User: The target is a tail assembly chaperone from Gammaproteobacteria.

Target sequence: MKISDFATRQRANQGEKMFLSQPDGTKTEEYLIVRGVDSDAYNQARSEASRRVFSLKEDDDPSPVVEENRFNLMTSLVAGWSLEEEFSEANLRDLLKECPQIGDQINQFAANRAEFFRKKPEKSSTTADTRKS

Starting binder: SEQSRGGMEQELYLLEDLLEIAQQLVARTERRLRESGGEEAERLRAKIETLERFIRIVRRLMAVIREEMAAQ

Predicted structure:
Amino acid sequence: MKISDFATRQRANQGEKMFLSQPDGTKTEEYLIVRGVDSDAYNQARSEASRRVFSLKEDDDPSPVVEENRFNLMTSLVAGWSLEEEFSEANLRDLLKECPQIGDQINQFAANRAEFFRKKPEKSSTTADTRKS
Amino acid sequence: SEQSRGGMEQELYLLEDLLEIAQQLVARTERRLRESGGEEAERLRAKIETLERFIRIVRRLMAVIREEMAAQ
């Protein structure tokens, strides 16, 4: 095996499609592109969170900084989407405010390294595996 | 719901990251304090107190979530 067979950073940076469901559970073809927690974008957001925490002053209430850091860590995991609206930080924040269940899904997806380490289908194995119950 | 329970578990992972960040900032600040005196030392002690307030808030949120999960 090679180093690349264990390398999670490059795969986390690429992101993977996380398919969305409507609130009633109906599956859709809409997706977010979700990065993993090993991604450069997530680690950059961690560095920015560190700076925000260190910038707190003696008289400041820390609670808004906790909430802003939580939000920025989560939004750093989204690289794009299939939705009709322009992909932007403002529209992503609106999505997460209006659809909190999608935020929960992002967190679960991004923390699961298997989602980013998944093998691509190969021709030789496909037919034999389709017979499962 | 199953998604709500999964969301609580993953929210704990985000909060654990914030806790680790703040704890590393405390450790770094404590190292600076050892080499400091006078007004700088006082400023660094105040910084540590501020960081510890942040840590207490994060820990409180984590405790609430863990309690909610245990009640299910």
């Amino acid at each position: 095996m090679k180093i690349s067979d264990f390398a999670t950073r490059q795969r986390a940076n690429q992101g993977e499609k996380m398919f969305l469901s409507q609130p009633d559970g109906t599956k859709t073809e809409e997706y977010l592109i979700v990065r993993g927690v090993d991604s450069d974008a997530y680690n950059q957001a961690r560095s920015e969170a560190s700076r925000r925490v260190f910038s707190l002053k003696e008289d400041d209430d820390p609670s808004p900084v906790v909430e802003e850091n939580r939000f920025n860590l989560m939004t750093s995991l989204v690289a794009g989407w299939s939705l009709e609206e322009e992909f932007s930080e403002a529209n992503l924040r609106d999505l997460l405010k209006e659809c909190p269940q999608i935020g929960d899904q992002i967190n679960q997806f991004a923390a699961n390294r298997a989602e980013f380490f998944r093998k691509k289908p190969e021709k030789s194995s496909t037919t034999a595996d389709t017979r499962k119950s | 719901s199953e998604q709500s329970r999964g969301g609580m578990e993953q929210e704990l992972y985000l909060l654990e990251d914030l806790l680790e960040i703040a704890q590393q900032l405390v450790a770094r600040t404590e190292r600076r304090l050892r080499e400091s005196g006078g007004e700088e030392a006082e400023r660094l002690r105040a910084k540590i107190e501020t960081l510890e307030r942040f840590i207490r808030i994060v820990r409180r949120l984590m405790a609430v979530i863990r309690e909610e999960m245990a009640a299910q």

All structures and changes in binding here are predicted, not measured.

Is the binder with Leu14Phe, Leu18Met and Ile57Tyr stronger or weaker than the starting design?

Model: Stronger, by prediction, so all three carry forward. In the binder's first helix, Phe14 trades target Tyr42 and Asn107 for Val66, Asn69 and Arg70, keeping Leu73, while Met18 retains only target Asn69. In the second helix, Tyr57 adds target Ser63 to Pro62 and Val66. The rings may cover this surface better, though no substitution is tested alone.

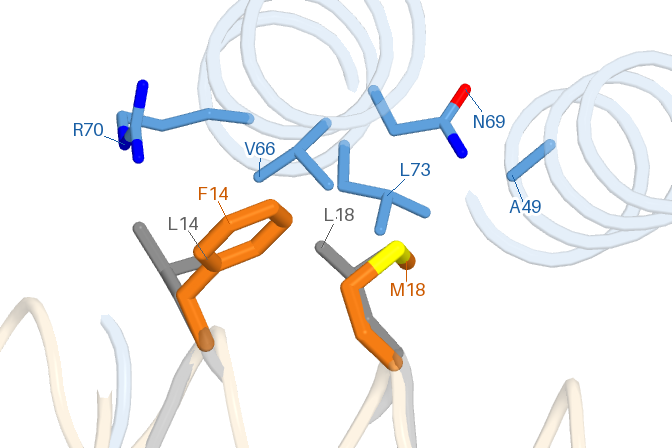
Leu14Phe and Leu18Met near target Val66, Asn69, Arg70 and Leu73, with old side chains gray, new ones orange and target residues blue. Each close-up shows one of several predicted models, with close polar atoms joined by dashes; the discussion ignores those that don't recur across predictions.

User: Do Gln10Lys and Leu25Ile weaken the binder?

Model: Yes, predicted binding is weaker. In the first helix, Gln10 touches target Met74 and Gly103 and hydrogen-bonds to Asp104 through the backbone; lysine loses these, resting against Asp104, Asn107 and Gln108. Ile25 keeps leucine's partners, but binder Leu51 loses target Phe54. Either change could be responsible.

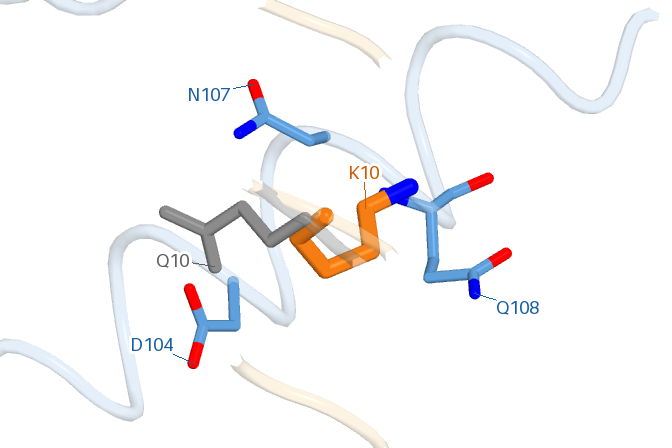
Gln10Lys beside target Asp104, Asn107 and Gln108.

User: What happens to binding with Phe14Asp, Gln24Ser and Arg53Asn?

Model: It probably deteriorates sharply, and the binder cannot be placed reliably. Aspartate puts a charge where the ring meets target Val66 and Leu73, plausibly a costly exchange. Binder Arg53's hydrogen bond to the target's Glu58 backbone is also at risk, whereas Gln24 has no steady contact to lose.

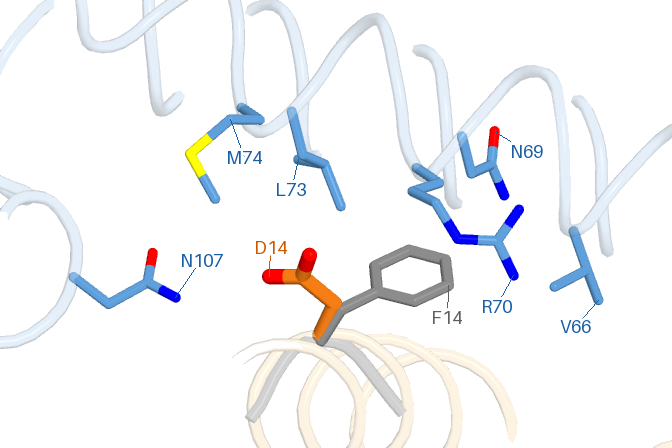
Phe14Asp overlaid on the earlier pose, near target Val66, Arg70 and Leu73.

User: Evaluate Gln3Asn with Tyr57Ile against the best design so far.

Model: It probably falls far short, with no dependable binding geometry. Isoleucine removes the ring lying against target Pro62, Ser63 and Val66, while binder Gln3, in a loop, has no lasting partner. Since the starting design also has Ile57, the contacts hardly explain so large a drop.

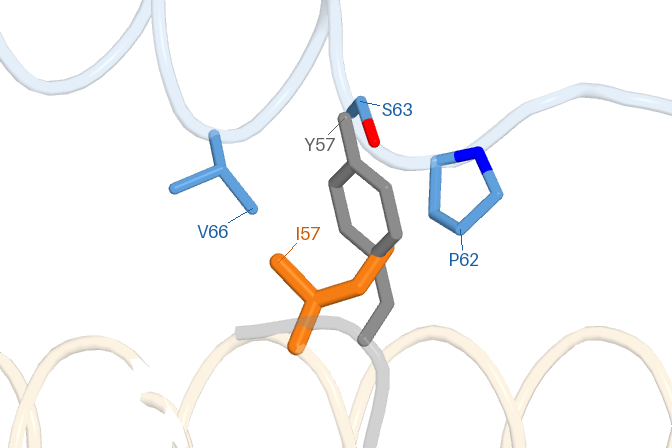
Tyr57Ile beside target Pro62, Ser63 and Val66.

User: Is the Tyr13Leu and Tyr57Ile variant stronger or weaker?

Model: Neither; it is predicted to be about on par, and is not kept. Leu13 loses target Asn107, and Ile57 touches only target Pro62. Binder Asp17 loses its hydrogen bond to target Tyr42, while Arg53 gains one to the target's Asp60 backbone. Tyr57 therefore seems dispensable in some combinations.

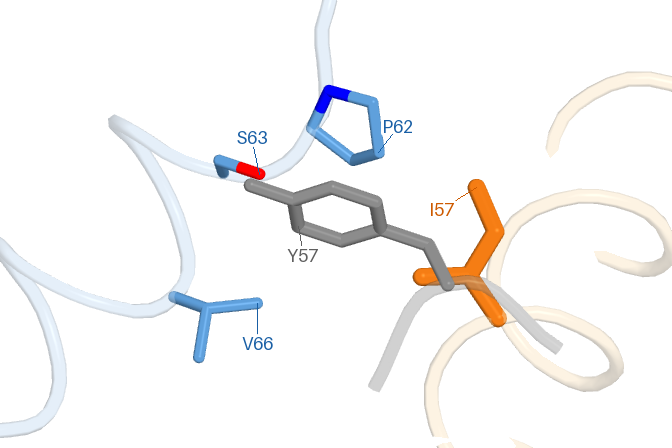
Tyr57Ile with target Pro62, Ser63 and Val66.

User: Would Glu11Ser with Tyr57Phe make a weaker binder?

Model: Yes, far weaker in the predictions, with its placement uncertain. Serine cannot form binder Glu11's salt bridge to target Arg70, and phenylalanine removes the hydroxyl from the ring beside target Ser63. Their effects cannot be separated.

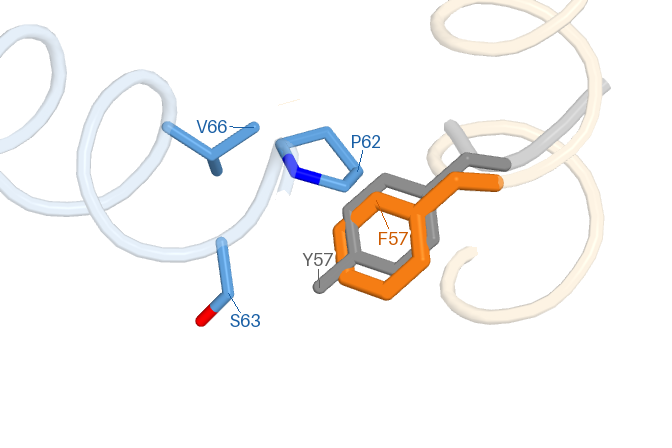
Tyr57Phe overlaid on the earlier pose, near target Pro62, Ser63 and Val66.

User: How does binding respond to Gly7Pro and Phe14Arg?

Model: It probably drops steeply, and no convincing complex emerges. Arginine brings positive charge near target Arg70 and removes the ring from Leu73. Proline stiffens a binder loop that only grazes target Pro100. Both variants with a charge at position 14 fare badly, suggesting a nonpolar preference.

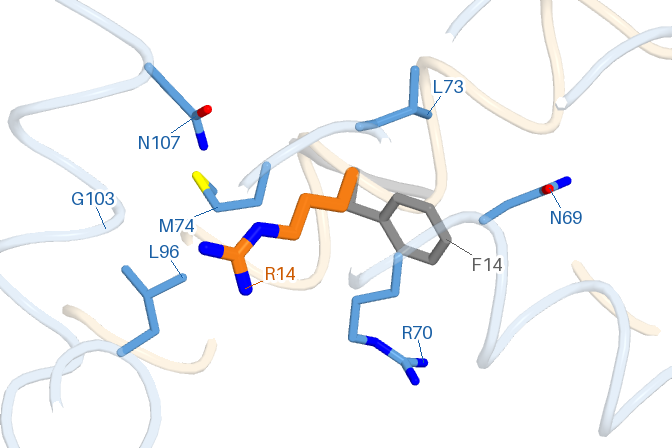
Phe14Arg overlaid on the earlier pose, near target Arg70, Leu73 and Met74.

User: Assess Gln10Ala, Asp17Ser and Arg53Asn.

Model: This variant probably underperforms by a wide margin, and its position is unresolved. All three shorten interacting side chains: Gln10 reaches target Met74, Asp17 hydrogen-bonds to target Tyr42 and pairs with Arg46, and Arg53 binds the target's Glu58 backbone. The losses may add up.

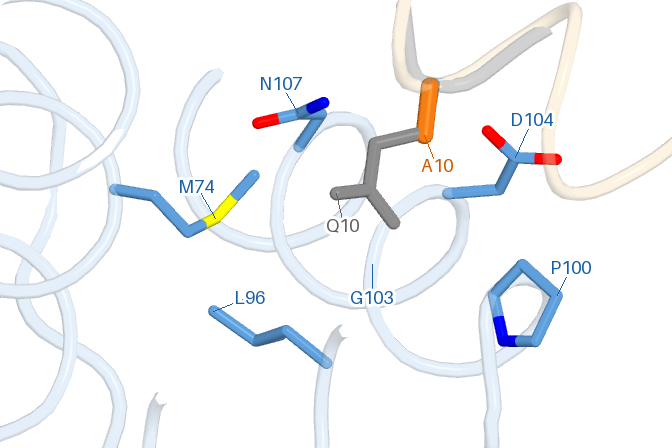
Gln10Ala overlaid on the earlier pose, near target Met74, Gly103 and Asp104.

User: Is binding stronger or weaker with Glu9Pro and Leu25Gln?

Model: Much weaker, as modelled, with no trustworthy arrangement. Proline removes a negative charge near target Asp104 but may distort the binder's first helix. Glutamine puts a polar amide where leucine meets target Ser50, Val53 and Phe54, likely a poor match for that mostly nonpolar patch.

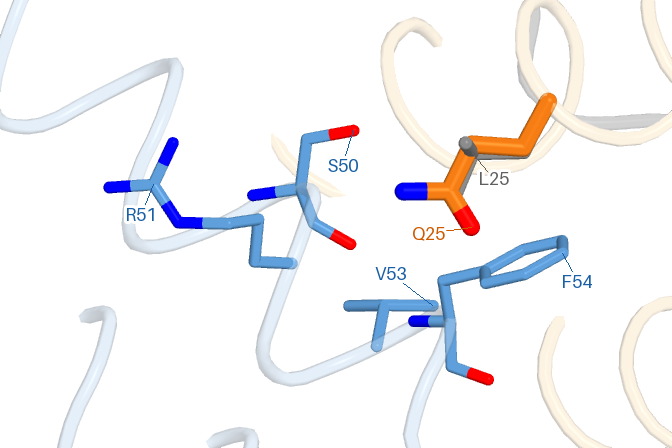
Leu25Gln overlaid on the earlier pose, near target Ser50, Val53 and Phe54.

User: Do Gly6Asn and Met18Lys cost any affinity?

Model: Yes, a great deal is the prediction, and the docking is unreliable. Binder Gly6 only skims target Pro100 and Asp104. Met18 rests against target Asn69, so lysine might be repelled by neighboring Arg70, although the loop substitution could matter too.

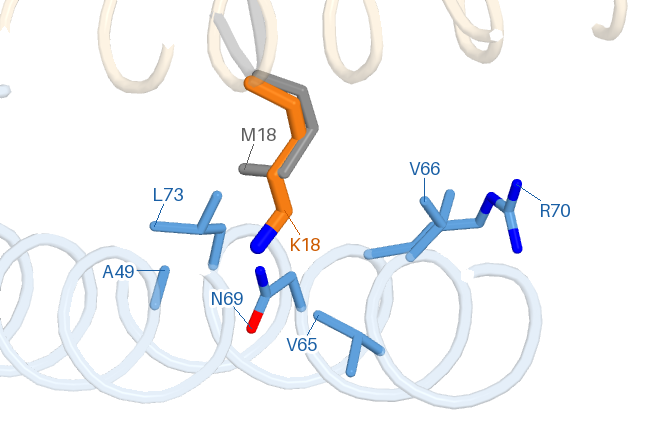
Met18Lys overlaid on the earlier pose, near target Val66, Asn69 and Arg70.

User: What happens when the binder carries Gly6His and Gly7Phe?

Model: Binding probably worsens greatly, leaving the complex ill defined. Both loop glycines lie lightly against target Pro100. Bulky rings may crowd that surface or restrict backbone shapes that glycine allows.

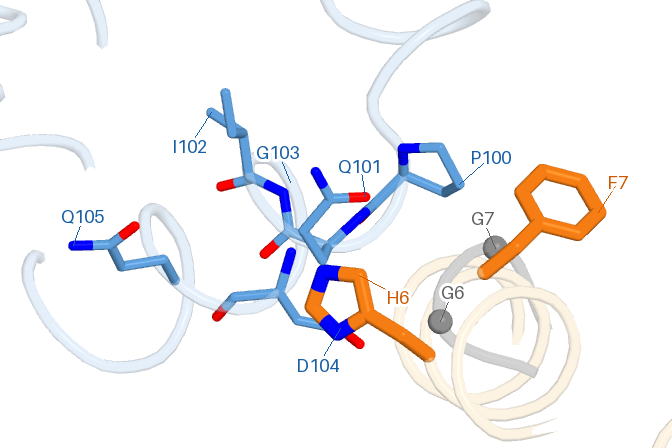
Gly6His and Gly7Phe overlaid on the earlier pose, near target Pro100, Gln101 and Asp104.

User: How does Gly6Val with Leu25Trp compare?

Model: It probably trails far behind, without a credible fit. Tryptophan is hydrophobic but may be too large for leucine's place against target Ser50, Val53 and Phe54. Losing the flexible binder Gly6 is another possible cause.

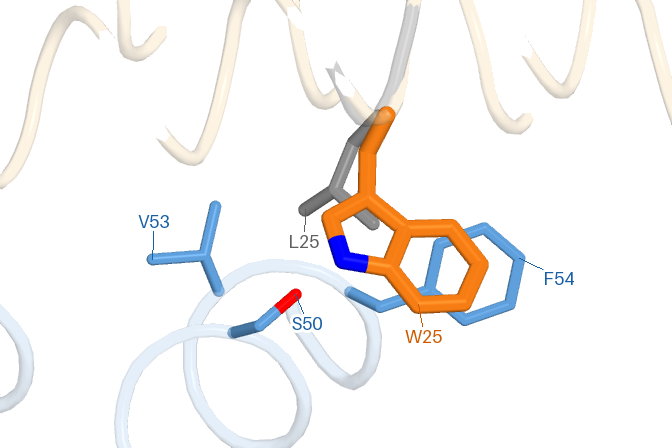
Leu25Trp overlaid on the earlier pose, near target Ser50, Val53 and Phe54.

User: Is the Asp17Leu and Glu49Arg variant stronger or weaker?

Model: Stronger, by prediction, and it becomes the best design so far. Leu17 gives up aspartate's polar bonds and merely brushes target Tyr42, Arg46 and Leu73. In the second helix, position 49 goes from no steady contact to a salt bridge with target Glu58. Binder Thr50 also reaches Glu58, and Arg53 hydrogen-bonds to the target's Asp60 backbone. A better grip on this acidic loop may outweigh the losses.

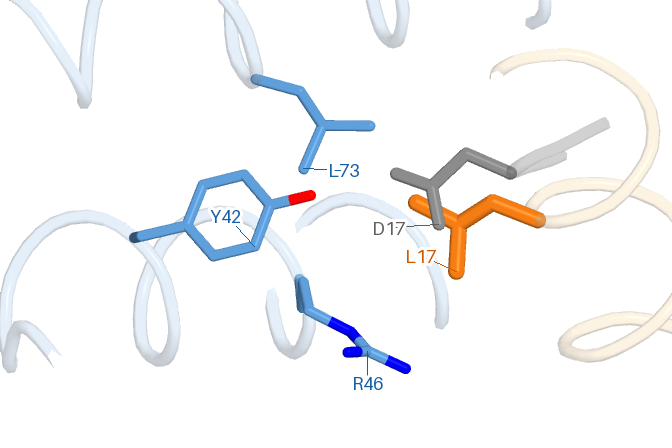
Asp17Leu beside target Tyr42, Arg46 and Leu73.

User: Does Gln3Lys with Gln10Asp weaken it?

Model: No, predicted binding is about equivalent, so neither is kept. Binder position 3 still has no regular partner. Where Gln10 touches target Asp104, aspartate brings a like charge close but hydrogen-bonds to target Gln108, effects that may cancel.

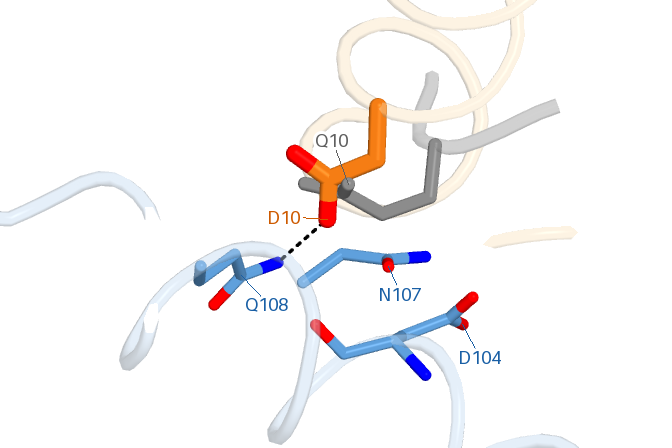
Gln10Asp beside target Asp104, Asn107 and Gln108.

User: What do Leu15Phe and Tyr57Leu do to binding?

Model: It probably declines severely, and the binder's location is in doubt. Leu15 only grazes target Val66, so a ring there might crowd the interface, while Leu57 may cover less of target Pro62, Ser63 and Val66 than tyrosine.

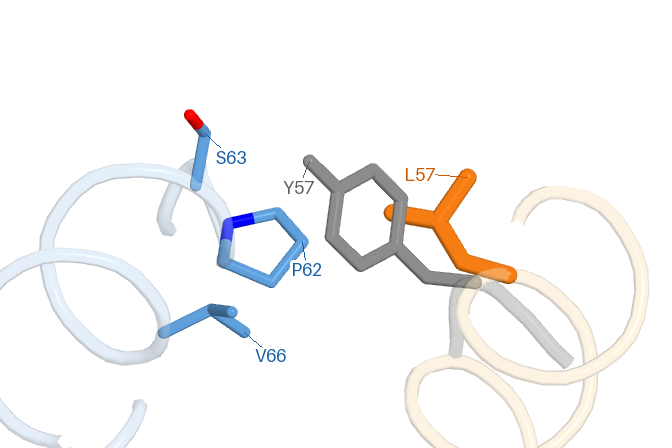
Tyr57Leu overlaid on the earlier pose, near target Pro62, Ser63 and Val66.

User: Evaluate Glu11His with Leu15Thr.

Model: It probably outperforms the best design so far, and both carry forward. His11 lies against target Arg70 in place of the salt bridge, and Thr15 loses leucine's light touch on target Val66. Binder Glu9 gains hydrogen bonds to target Asp104, through the backbone, and Gln108. These may compensate for Phe14 leaving target Val66 and Asn69, and for Arg49 losing its salt bridge.

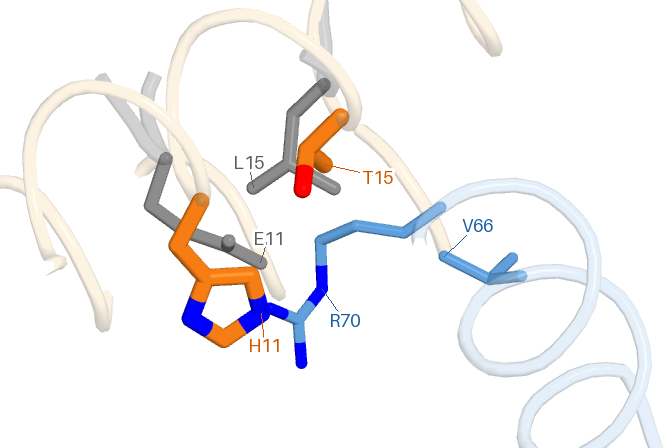
Glu11His and Leu15Thr near target Val66 and Arg70.

User: Is binding stronger or weaker with Leu17Met, Ile21Leu and Leu25Val?

Model: Weaker, by prediction. Met17 settles against target Arg46, Leu21 adds target Ala49 and Val53 to Ser50, and Val25 exchanges target Val53 for Ser50 while keeping Phe54. Elsewhere, binder Glu9 loses its hydrogen bonds and Met18 leaves target Val66, so the local gains may come at the expense of the helix's overall fit.

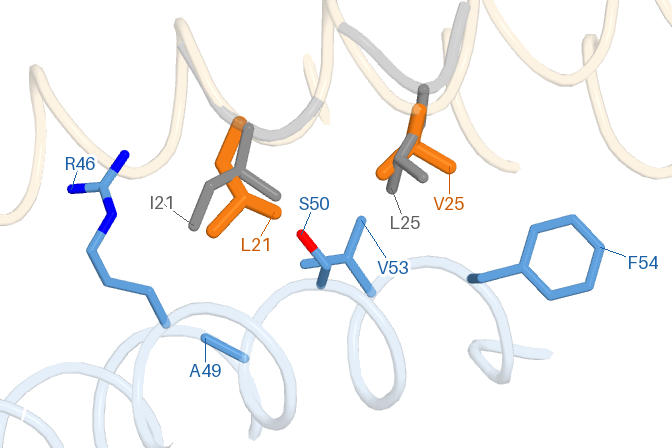
Ile21Leu and Leu25Val near target Ala49, Ser50, Val53 and Phe54.

User: Which design is best overall, and what does this target want?

Model: The best carries Glu11His, Leu14Phe, Leu15Thr, Asp17Leu, Leu18Met, Glu49Arg and Ile57Tyr. It is predicted to bind far better than the start, with a confidently modelled interface.

Final sequence: SEQSRGGMEQHLYFTELMLEIAQQLVARTERRLRESGGEEAERLRAKIRTLERFIRYVRRLMAVIREEMAAQ

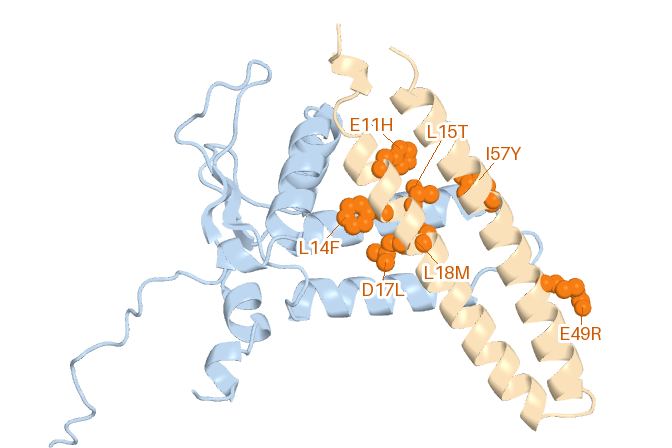
The final complex, with the target pale blue, the binder pale orange and substituted side chains as orange spheres.

Because substitutions come in groups, individual preferences are inferences. On the binder's first helix, the predictions favor aromatic Phe14 against target Arg70, Leu73 and Met74, uncharged Met18 against Val66 and Asn69, and medium-sized hydrophobic Ile21 and Leu25 along Ser50, Val53 and Phe54. Polar binder residues Glu9 and Gln10 supply hydrogen bonds around target Asp104, and His11 with a small residue at 15 suits the region near target Arg70.

On the second helix, they favor Tyr57 over target Pro62, Ser63 and Val66, though isoleucine is sometimes tolerated, and positive Arg49 and Arg53 near target Glu58. Binder Lys47, which hydrogen-bonds to the target backbone, and Phe54, against target Val53 and Leu56, also carry the interface but are never varied.

The predictions argue against charges at binder positions 14 and 18, replacing Leu25, proline at position 9, and giving up the glycines at 6 and 7.